# Side-chain chemistry at the CBS domain of a chloride transporter

The CBS domain of human H(+)/Cl(-) exchange transporter 4 poses a mixed chemical problem. Hydrophobic side chains on its strands and helices lie beside loops rich in charged and polar groups. A binder must cover the former while compensating for any water it strips from the latter.

Target sequence: MRPRRGEPPLSVLTQDSMTVEDVETLIKETDYNGFPVVVSRDSERLIGFAQRRELILAIKNARQRQE

Starting design, a helical minibinder of 86 residues: SPNELFGLLAAANAPANEFIRLMSDGGGDADVRALIKQFPSKKKLKASLKSELKDIKIEFKRQKSKRYRRLLRRLIRQLKIAIRLI

Folding the sequences together gives this model.
Amino acid sequence: MRPRRGEPPLSVLTQDSMTVEDVETLIKETDYNGFPVVVSRDSERLIGFAQRRELILAIKNARQRQE
Amino acid sequence: SPNELFGLLAAANAPANEFIRLMSDGGGDADVRALIKQFPSKKKLKASLKSELKDIKIEFKRQKSKRYRRLLRRLIRQLKIAIRLI
């Protein structure tokens, strides 16, 4: 059985499974200023809080390193 | 890579995220105090954690999802503990 999209909250970053594209989609589709970070979809073990502006900068920096 | 991105994000918010991760992994007051000692300026550390706490509280007030608010409430509790130990 796989979880339905949107019901672990789409507003949460999942360290072990999300890609840069997933994070970009979340940023585009929501107005949250920051996101809790958890280890995995099945665990609500918190490992941080990521601010929207920091995510945008990190993605920009990561894309500049793609060669 | 997804892990590289999240590594960069953790570093970008390093003070608060270090405390959050420590406490989520079972760290107690002694572990928190040990981490506090690693920061050269306690004043700057406290200001940084208070700034992050303020941002999380603002987001908690804006959001309606019960799951999202529950996660934010846990973050708020962890940061308040860390700040009180500085």

All structures here are modeled, and every outcome is a prediction from scoring the modeled interface, not a measurement. Each variant is compared with the working design, the best one so far. Substitutions are always in the binder, and target residues are identified as such.

## 1. Q63H + L75Y

Q63H + L75Y is predicted to be neutral and is not kept. In a loop, H63 lies against target Y32 as glutamine does. On helix 5, Y75 retains leucine's contacts with target L46 and F49 and adds target G48, but the extra reach brings no evident benefit.

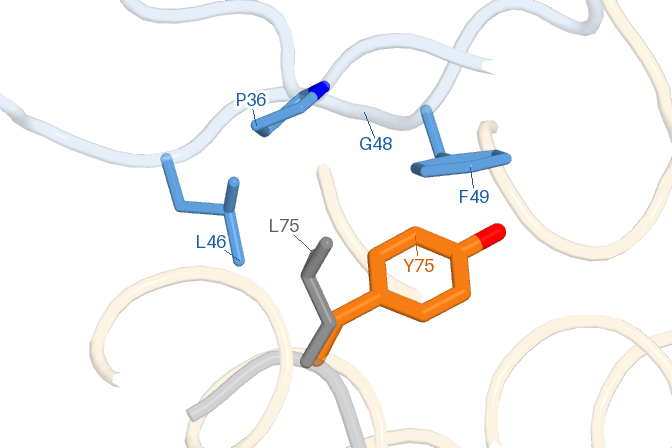
L75Y near target P36, L46, G48 and F49, with the old side chain gray, the new one orange and target residues blue. Here and below, any dashes link polar atoms that lie close in one sampled model; the discussion ignores those that don't recur across predictions.

## 2. P40K + Q63E

P40K + Q63E scores about level with the working design, which stays. Neither proline nor lysine at loop position 40 steadily engages the target. E63 leaves target Y32 and only grazes target S11, suggesting that the glutamine's contact is dispensable.

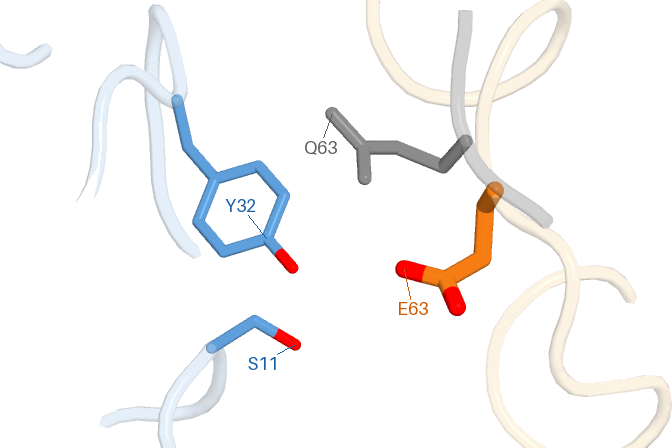
Q63E with target S11 and Y32.

## 3. Q63I

Computed binding hardly moves with Q63I, so it is set aside. Isoleucine takes glutamine's place against target Y32. A hydrophobic partner for this ring apparently offers no advantage here.

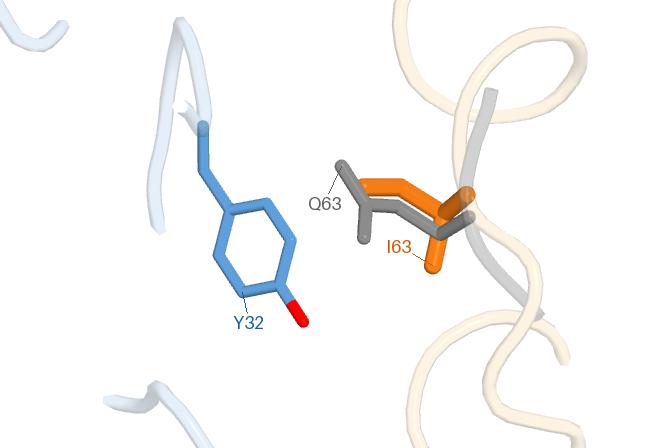
Q63I beside target Y32.

## 4. F6A + L72H + L75I

F6A + L72H + L75I ranks higher and becomes the working design. On helix 5, I75 adds target P36 to leucine's contacts with target L46 and F49, while H72 keeps target P36 but loses target F49. On helix 1, removing the F6 ring gives up target L13 and T14 and leaves only a light touch on target Q15.

Isoleucine's branched shape may suit the hydrophobic patch, but the three effects cannot be separated.

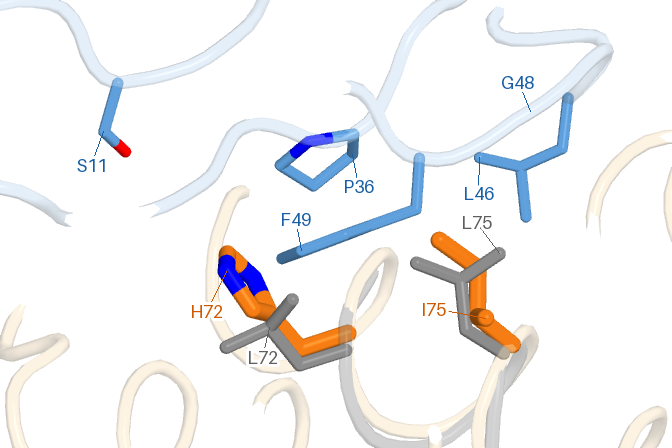
L75I and L72H among target S11, P36, L46, G48 and F49.

## 5. A11Y + I75V

A11Y + I75V scores below the working design and is dropped. On helix 1, alanine's faint contact with target A58 gives way to a tyrosine that lies against target R65 and hydrogen-bonds to it. V75, one carbon smaller than isoleucine, no longer reaches target P36. The lost packing may outweigh the new bond.

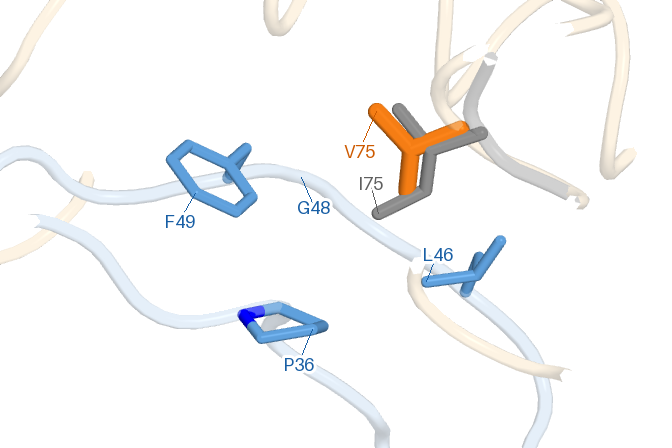
I75V with target P36, L46, G48 and F49.

## 6. L8M + I20Y + D55Y

Computed binding goes down sharply with L8M + I20Y + D55Y, and none is kept. M8 on helix 1 trades target L55 for target A62, and Y20 on helix 2 trades target I47 for target F49. On helix 4, Y55 rests against target N33 and Q51 but loses aspartate's hydrogen bond to the latter. Two added rings may be hard to accommodate, though no single cause is isolated.

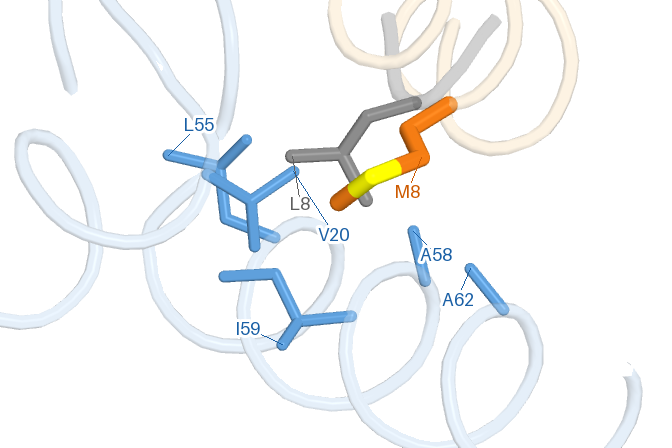
L8M among target V20, L55, A58, I59 and A62.

## 7. E4S + E52V

E4S + E52V is predicted to be beneficial and is carried forward. Serine at loop position 4 retains little of glutamate's contact with target V20. On helix 4, V52 replaces a hydrogen bond to target Q51 with packing against target G34, P36 and F49.

The binder shifts, bringing its N13 and A16 to target F49. Covering this nonpolar surface plausibly helps, although removing two negative charges could also matter.

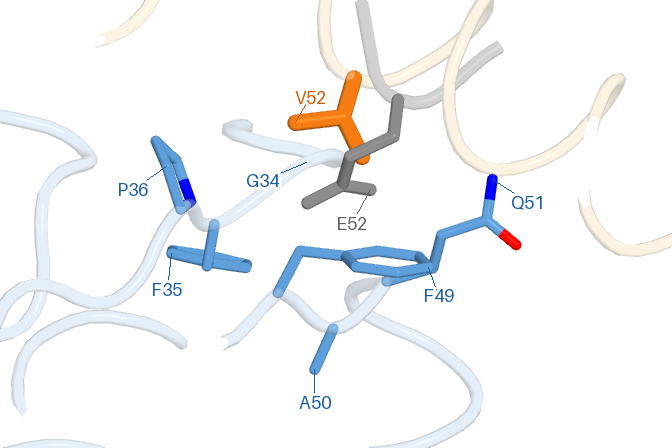
E52V near target G34, P36, F49 and Q51, with the old binder overlaid on the new pose.

## 8. A6S + L9V

A6S + L9V ranks about the same and is not adopted. On helix 1, S6 turns alanine's contact with target Q15 into a hydrogen bond, and V9 still reaches target V37. The binder moves, and its N13 and A16 release target F49, so gains and losses may cancel.

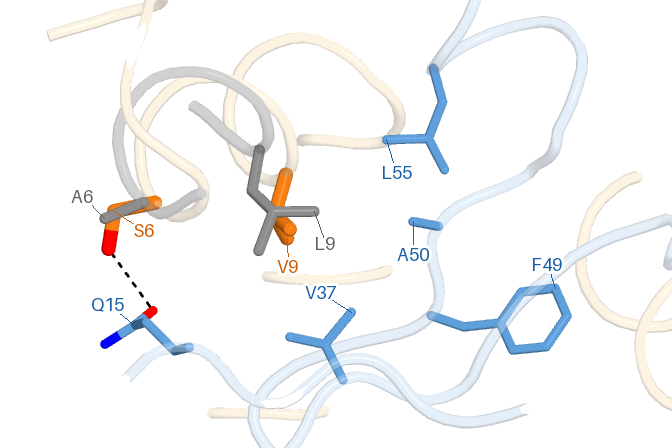
L9V and A6S with target Q15, V37, F49 and L55.

## 9. A11R + R70K

The prediction for A11R + R70K is neutral, leaving the working design unchanged. Where alanine grazes target A58, R11 brings a positive charge near target R65. On helix 5, K70 loses arginine's salt bridge to target E44. Both changes look unfavorable, but the binder also repositions, and the contacts do not explain the tie.

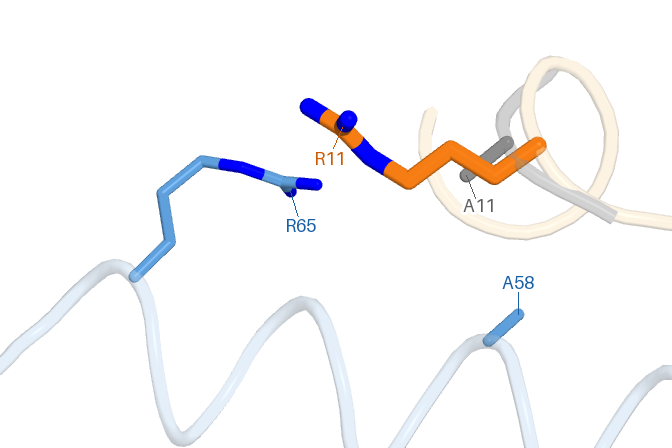
A11R near target A58 and R65.

## 10. L45W + R70Y

L45W + R70Y is neither superior nor inferior by the score and is not retained. W45 on helix 4 loses leucine's contact with target F49, and Y70 merely brushes target E44 as the binder shifts. Again, the salt bridge from R70 appears expendable.

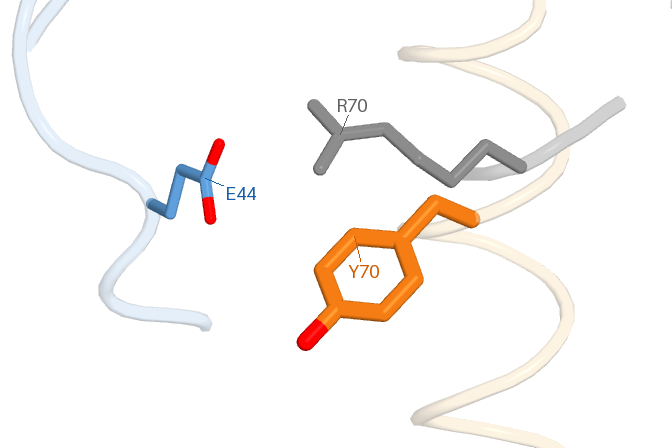
R70Y beside target E44, with the old binder overlaid on the new pose.

## 11. S24D + R33K

S24D + R33K ranks lower and is discarded. On helix 2, D24 keeps serine's contact with target R45 and its hydrogen bond to the backbone of target L46, adding packing there. Position 33 on helix 3 has no stable target contact either way. The binder moves, but these local contacts leave the decline unexplained.

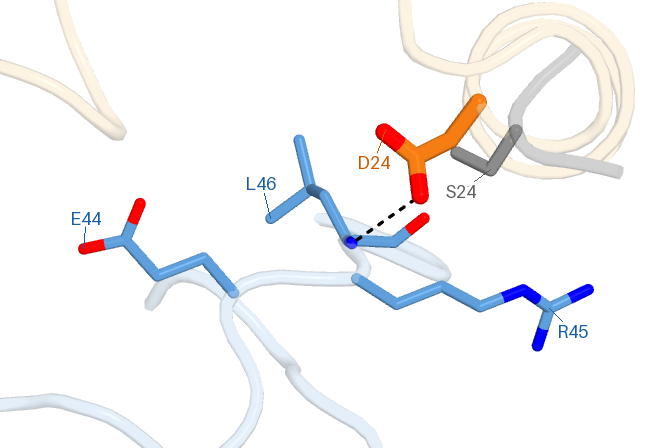
S24D with target E44, R45 and L46.

## 12. S48K + I75T

S48K + I75T is predicted to be strongly deleterious and is rejected. On helix 4, K48 exchanges serine's contact with target F49 for a hydrogen bond to target Q51 and a salt bridge to target E54. In the working design, I75 now meets target V12, P36 and V38, whereas T75 meets only target F49 in a shifted complex. A small polar residue probably serves this hydrophobic patch poorly, though K48 may share responsibility.

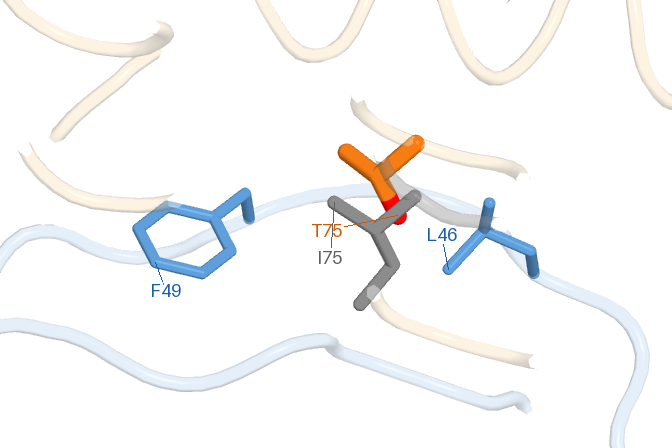
I75T near target L46 and F49, with the old binder overlaid on the new pose.

## 13. R21T + H72V

With R21T + H72V, computed binding is essentially unchanged, and the working design stands. T21 on helix 2 hydrogen-bonds to the backbone of target I47, a residue that arginine only skims. V72 swaps faint contacts with target L10 and V12 for packing against target P36. Losses elsewhere as the binder resettles may offset these gains.

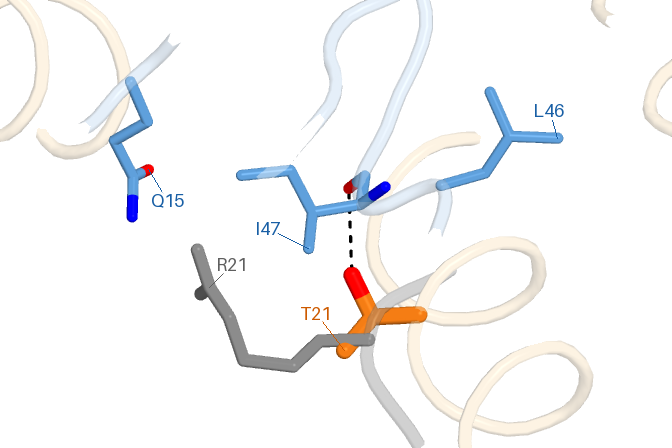
R21T with target Q15, L46 and I47.

## 14. D25R + Q78E

D25R + Q78E scores far below the working design and is dropped. Reversing the charge at position 25 on helix 2 removes a salt bridge to target R45. On helix 5, Q78 hydrogen-bonds to the backbone of target E44 and L46, but glutamate lacks its amide donor. Neither new residue holds a contact in the shifted complex, so a weaker grip on this target loop is a likely cause.

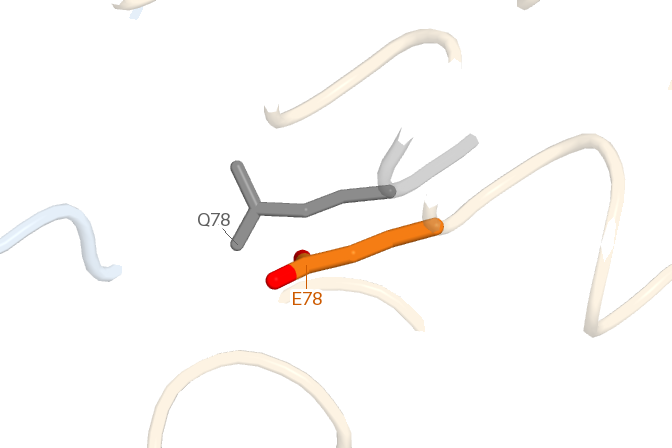
Q78E with the old binder overlaid on the new pose and no target residue near enough to draw.

## 15. Q63E

Q63E alone is inferior by the score and is not kept. Glutamine here only brushes target L10. Glutamate forms a salt bridge with target R4 but also approaches target E7, which may repel it. The same substitution belongs to a neutral pair in variant 2, where its neighbors differ, so its cost seems to depend on context.

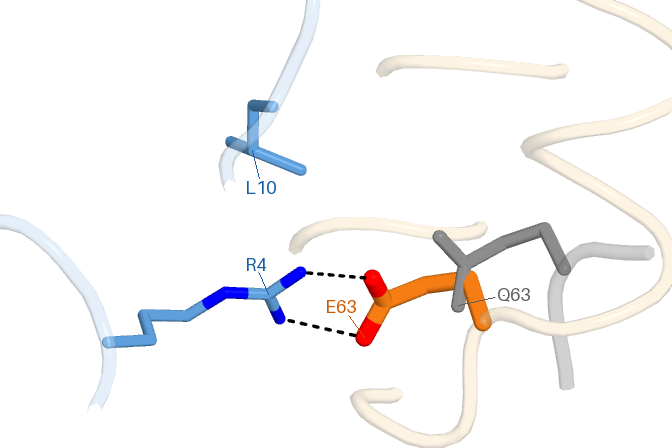
Q63E near target R4 and L10.

## 16. S24D

Computed binding goes up slightly with S24D, which joins the working design. Aspartate preserves the hydrogen bond to the backbone of target L46 and moves its packing from target R45 to target L46. A negative charge near that arginine may help, but no salt bridge appears. Variant 11 differs only by R33K yet ranks lower, so this benefit looks fragile.

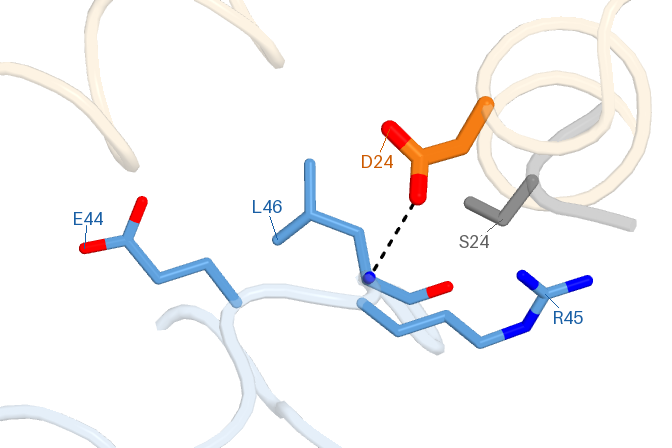
S24D beside target E44, R45 and L46.

## 17. A12M + I56T

A12M + I56T is predicted to be deleterious and is set aside. At loop position 12, methionine keeps alanine's contact with target E54 and adds target A58. On helix 4, T56 loses isoleucine's packing against target F49. The binder shifts, and its N17 loses a hydrogen bond to that residue's backbone. These losses may outweigh methionine's added reach.

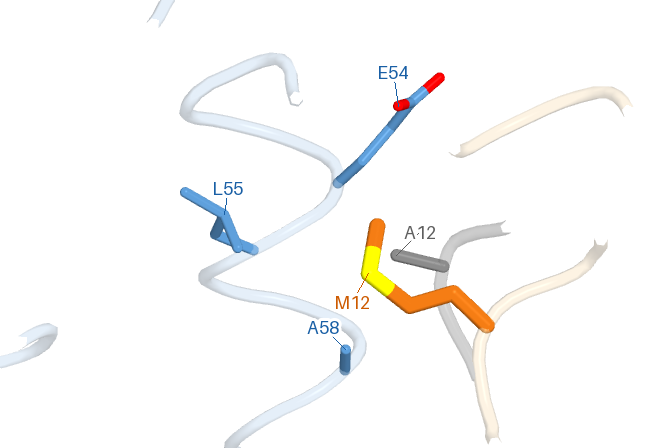
A12M with target E54, L55 and A58.

## 18. D24M + E59T

D24M + E59T ranks slightly lower and is not adopted. M24 still touches target L46 but loses the hydrogen bond there, bonding through its own backbone to target R45. On helix 4, T59 bonds to the backbone of target N33 and G34 but gives up glutamate's packing and side-chain bond with target N33. The replacements seem to compensate only partly.

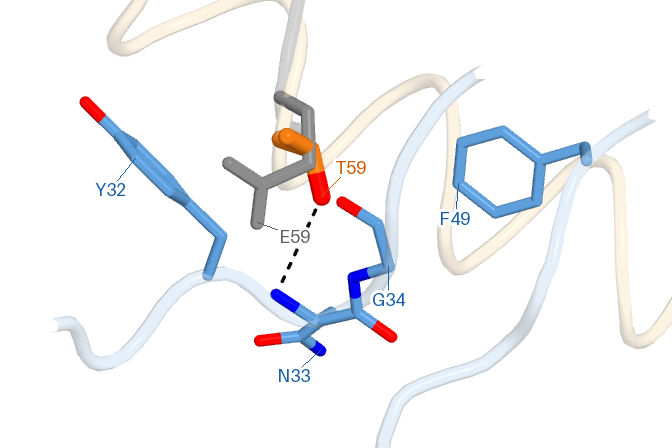
E59T among target Y32, N33, G34 and F49.

## 19. A12M + Q78Y

A12M + Q78Y scores slightly above the working design and is kept. M12 spans target E54, L55 and A58, where alanine reaches only the first. Q78 by now makes only glancing contact with target L46, as does Y78. The contacts point to methionine's wider coverage of the target helix, but it is never tested alone and does not rescue variant 17.

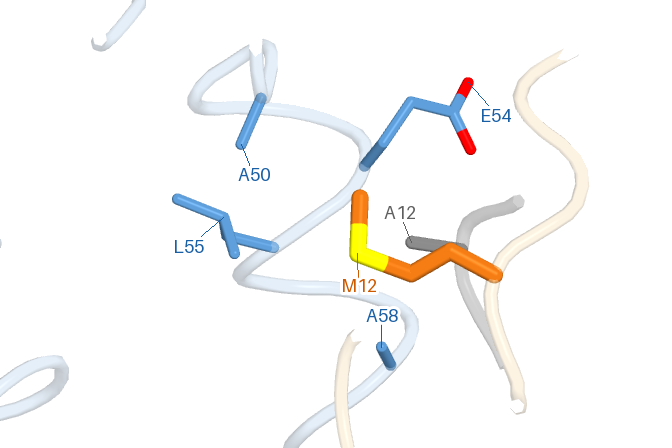
A12M near target A50, E54, L55 and A58.

## What this target wants from a binder

Variant 19 is the overall best, carrying E4S + F6A + A12M + S24D + E52V + L72H + L75I + Q78Y. It ranks far above the start, and its interface is predicted with confidence.

Final sequence: SPNSLAGLLAAMNAPANEFIRLMDDGGGDADVRALIKQFPSKKKLKASLKSVLKDIKIEFKRQKSKRYRRLHRRIIRYLKIAIRLI

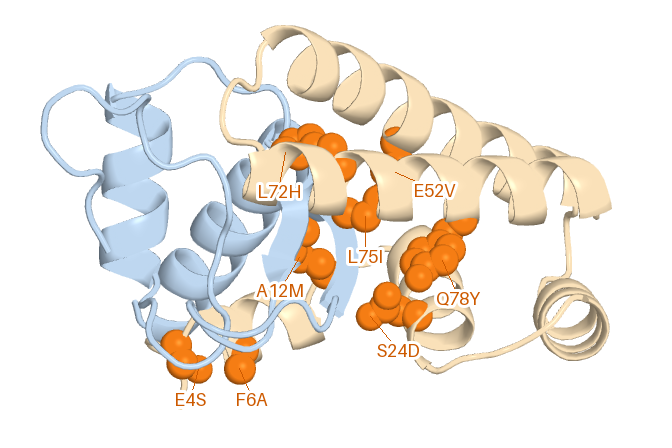
The final complex, with the target pale blue, the binder pale orange and side chains that differ from the start as orange spheres.

The predictions favor a center of medium-sized hydrophobic side chains, with binder I20, V52, I56, L71 and I75 covering the surface around target P36, L46 and F49. Binder L5, L8, L9 and M12 extend this nonpolar contact toward target M18, V20, V37 and A58.

Around that center, they favor polar groups matched to the target's backbone: binder N17 to target F49, binder D24 to target L46, binder E59 to target N33 and binder R74 to target E44. Binder position 70 tolerates change, as does position 63 unless glutamate lands near another acidic residue.

The predictions disfavor variants with smaller or polar residues at binder positions 56 and 75, tyrosines at 20 and 55, or arginine at 25 together with glutamate at 78. These warnings come from combined substitutions, so they apply most firmly to the combinations tested.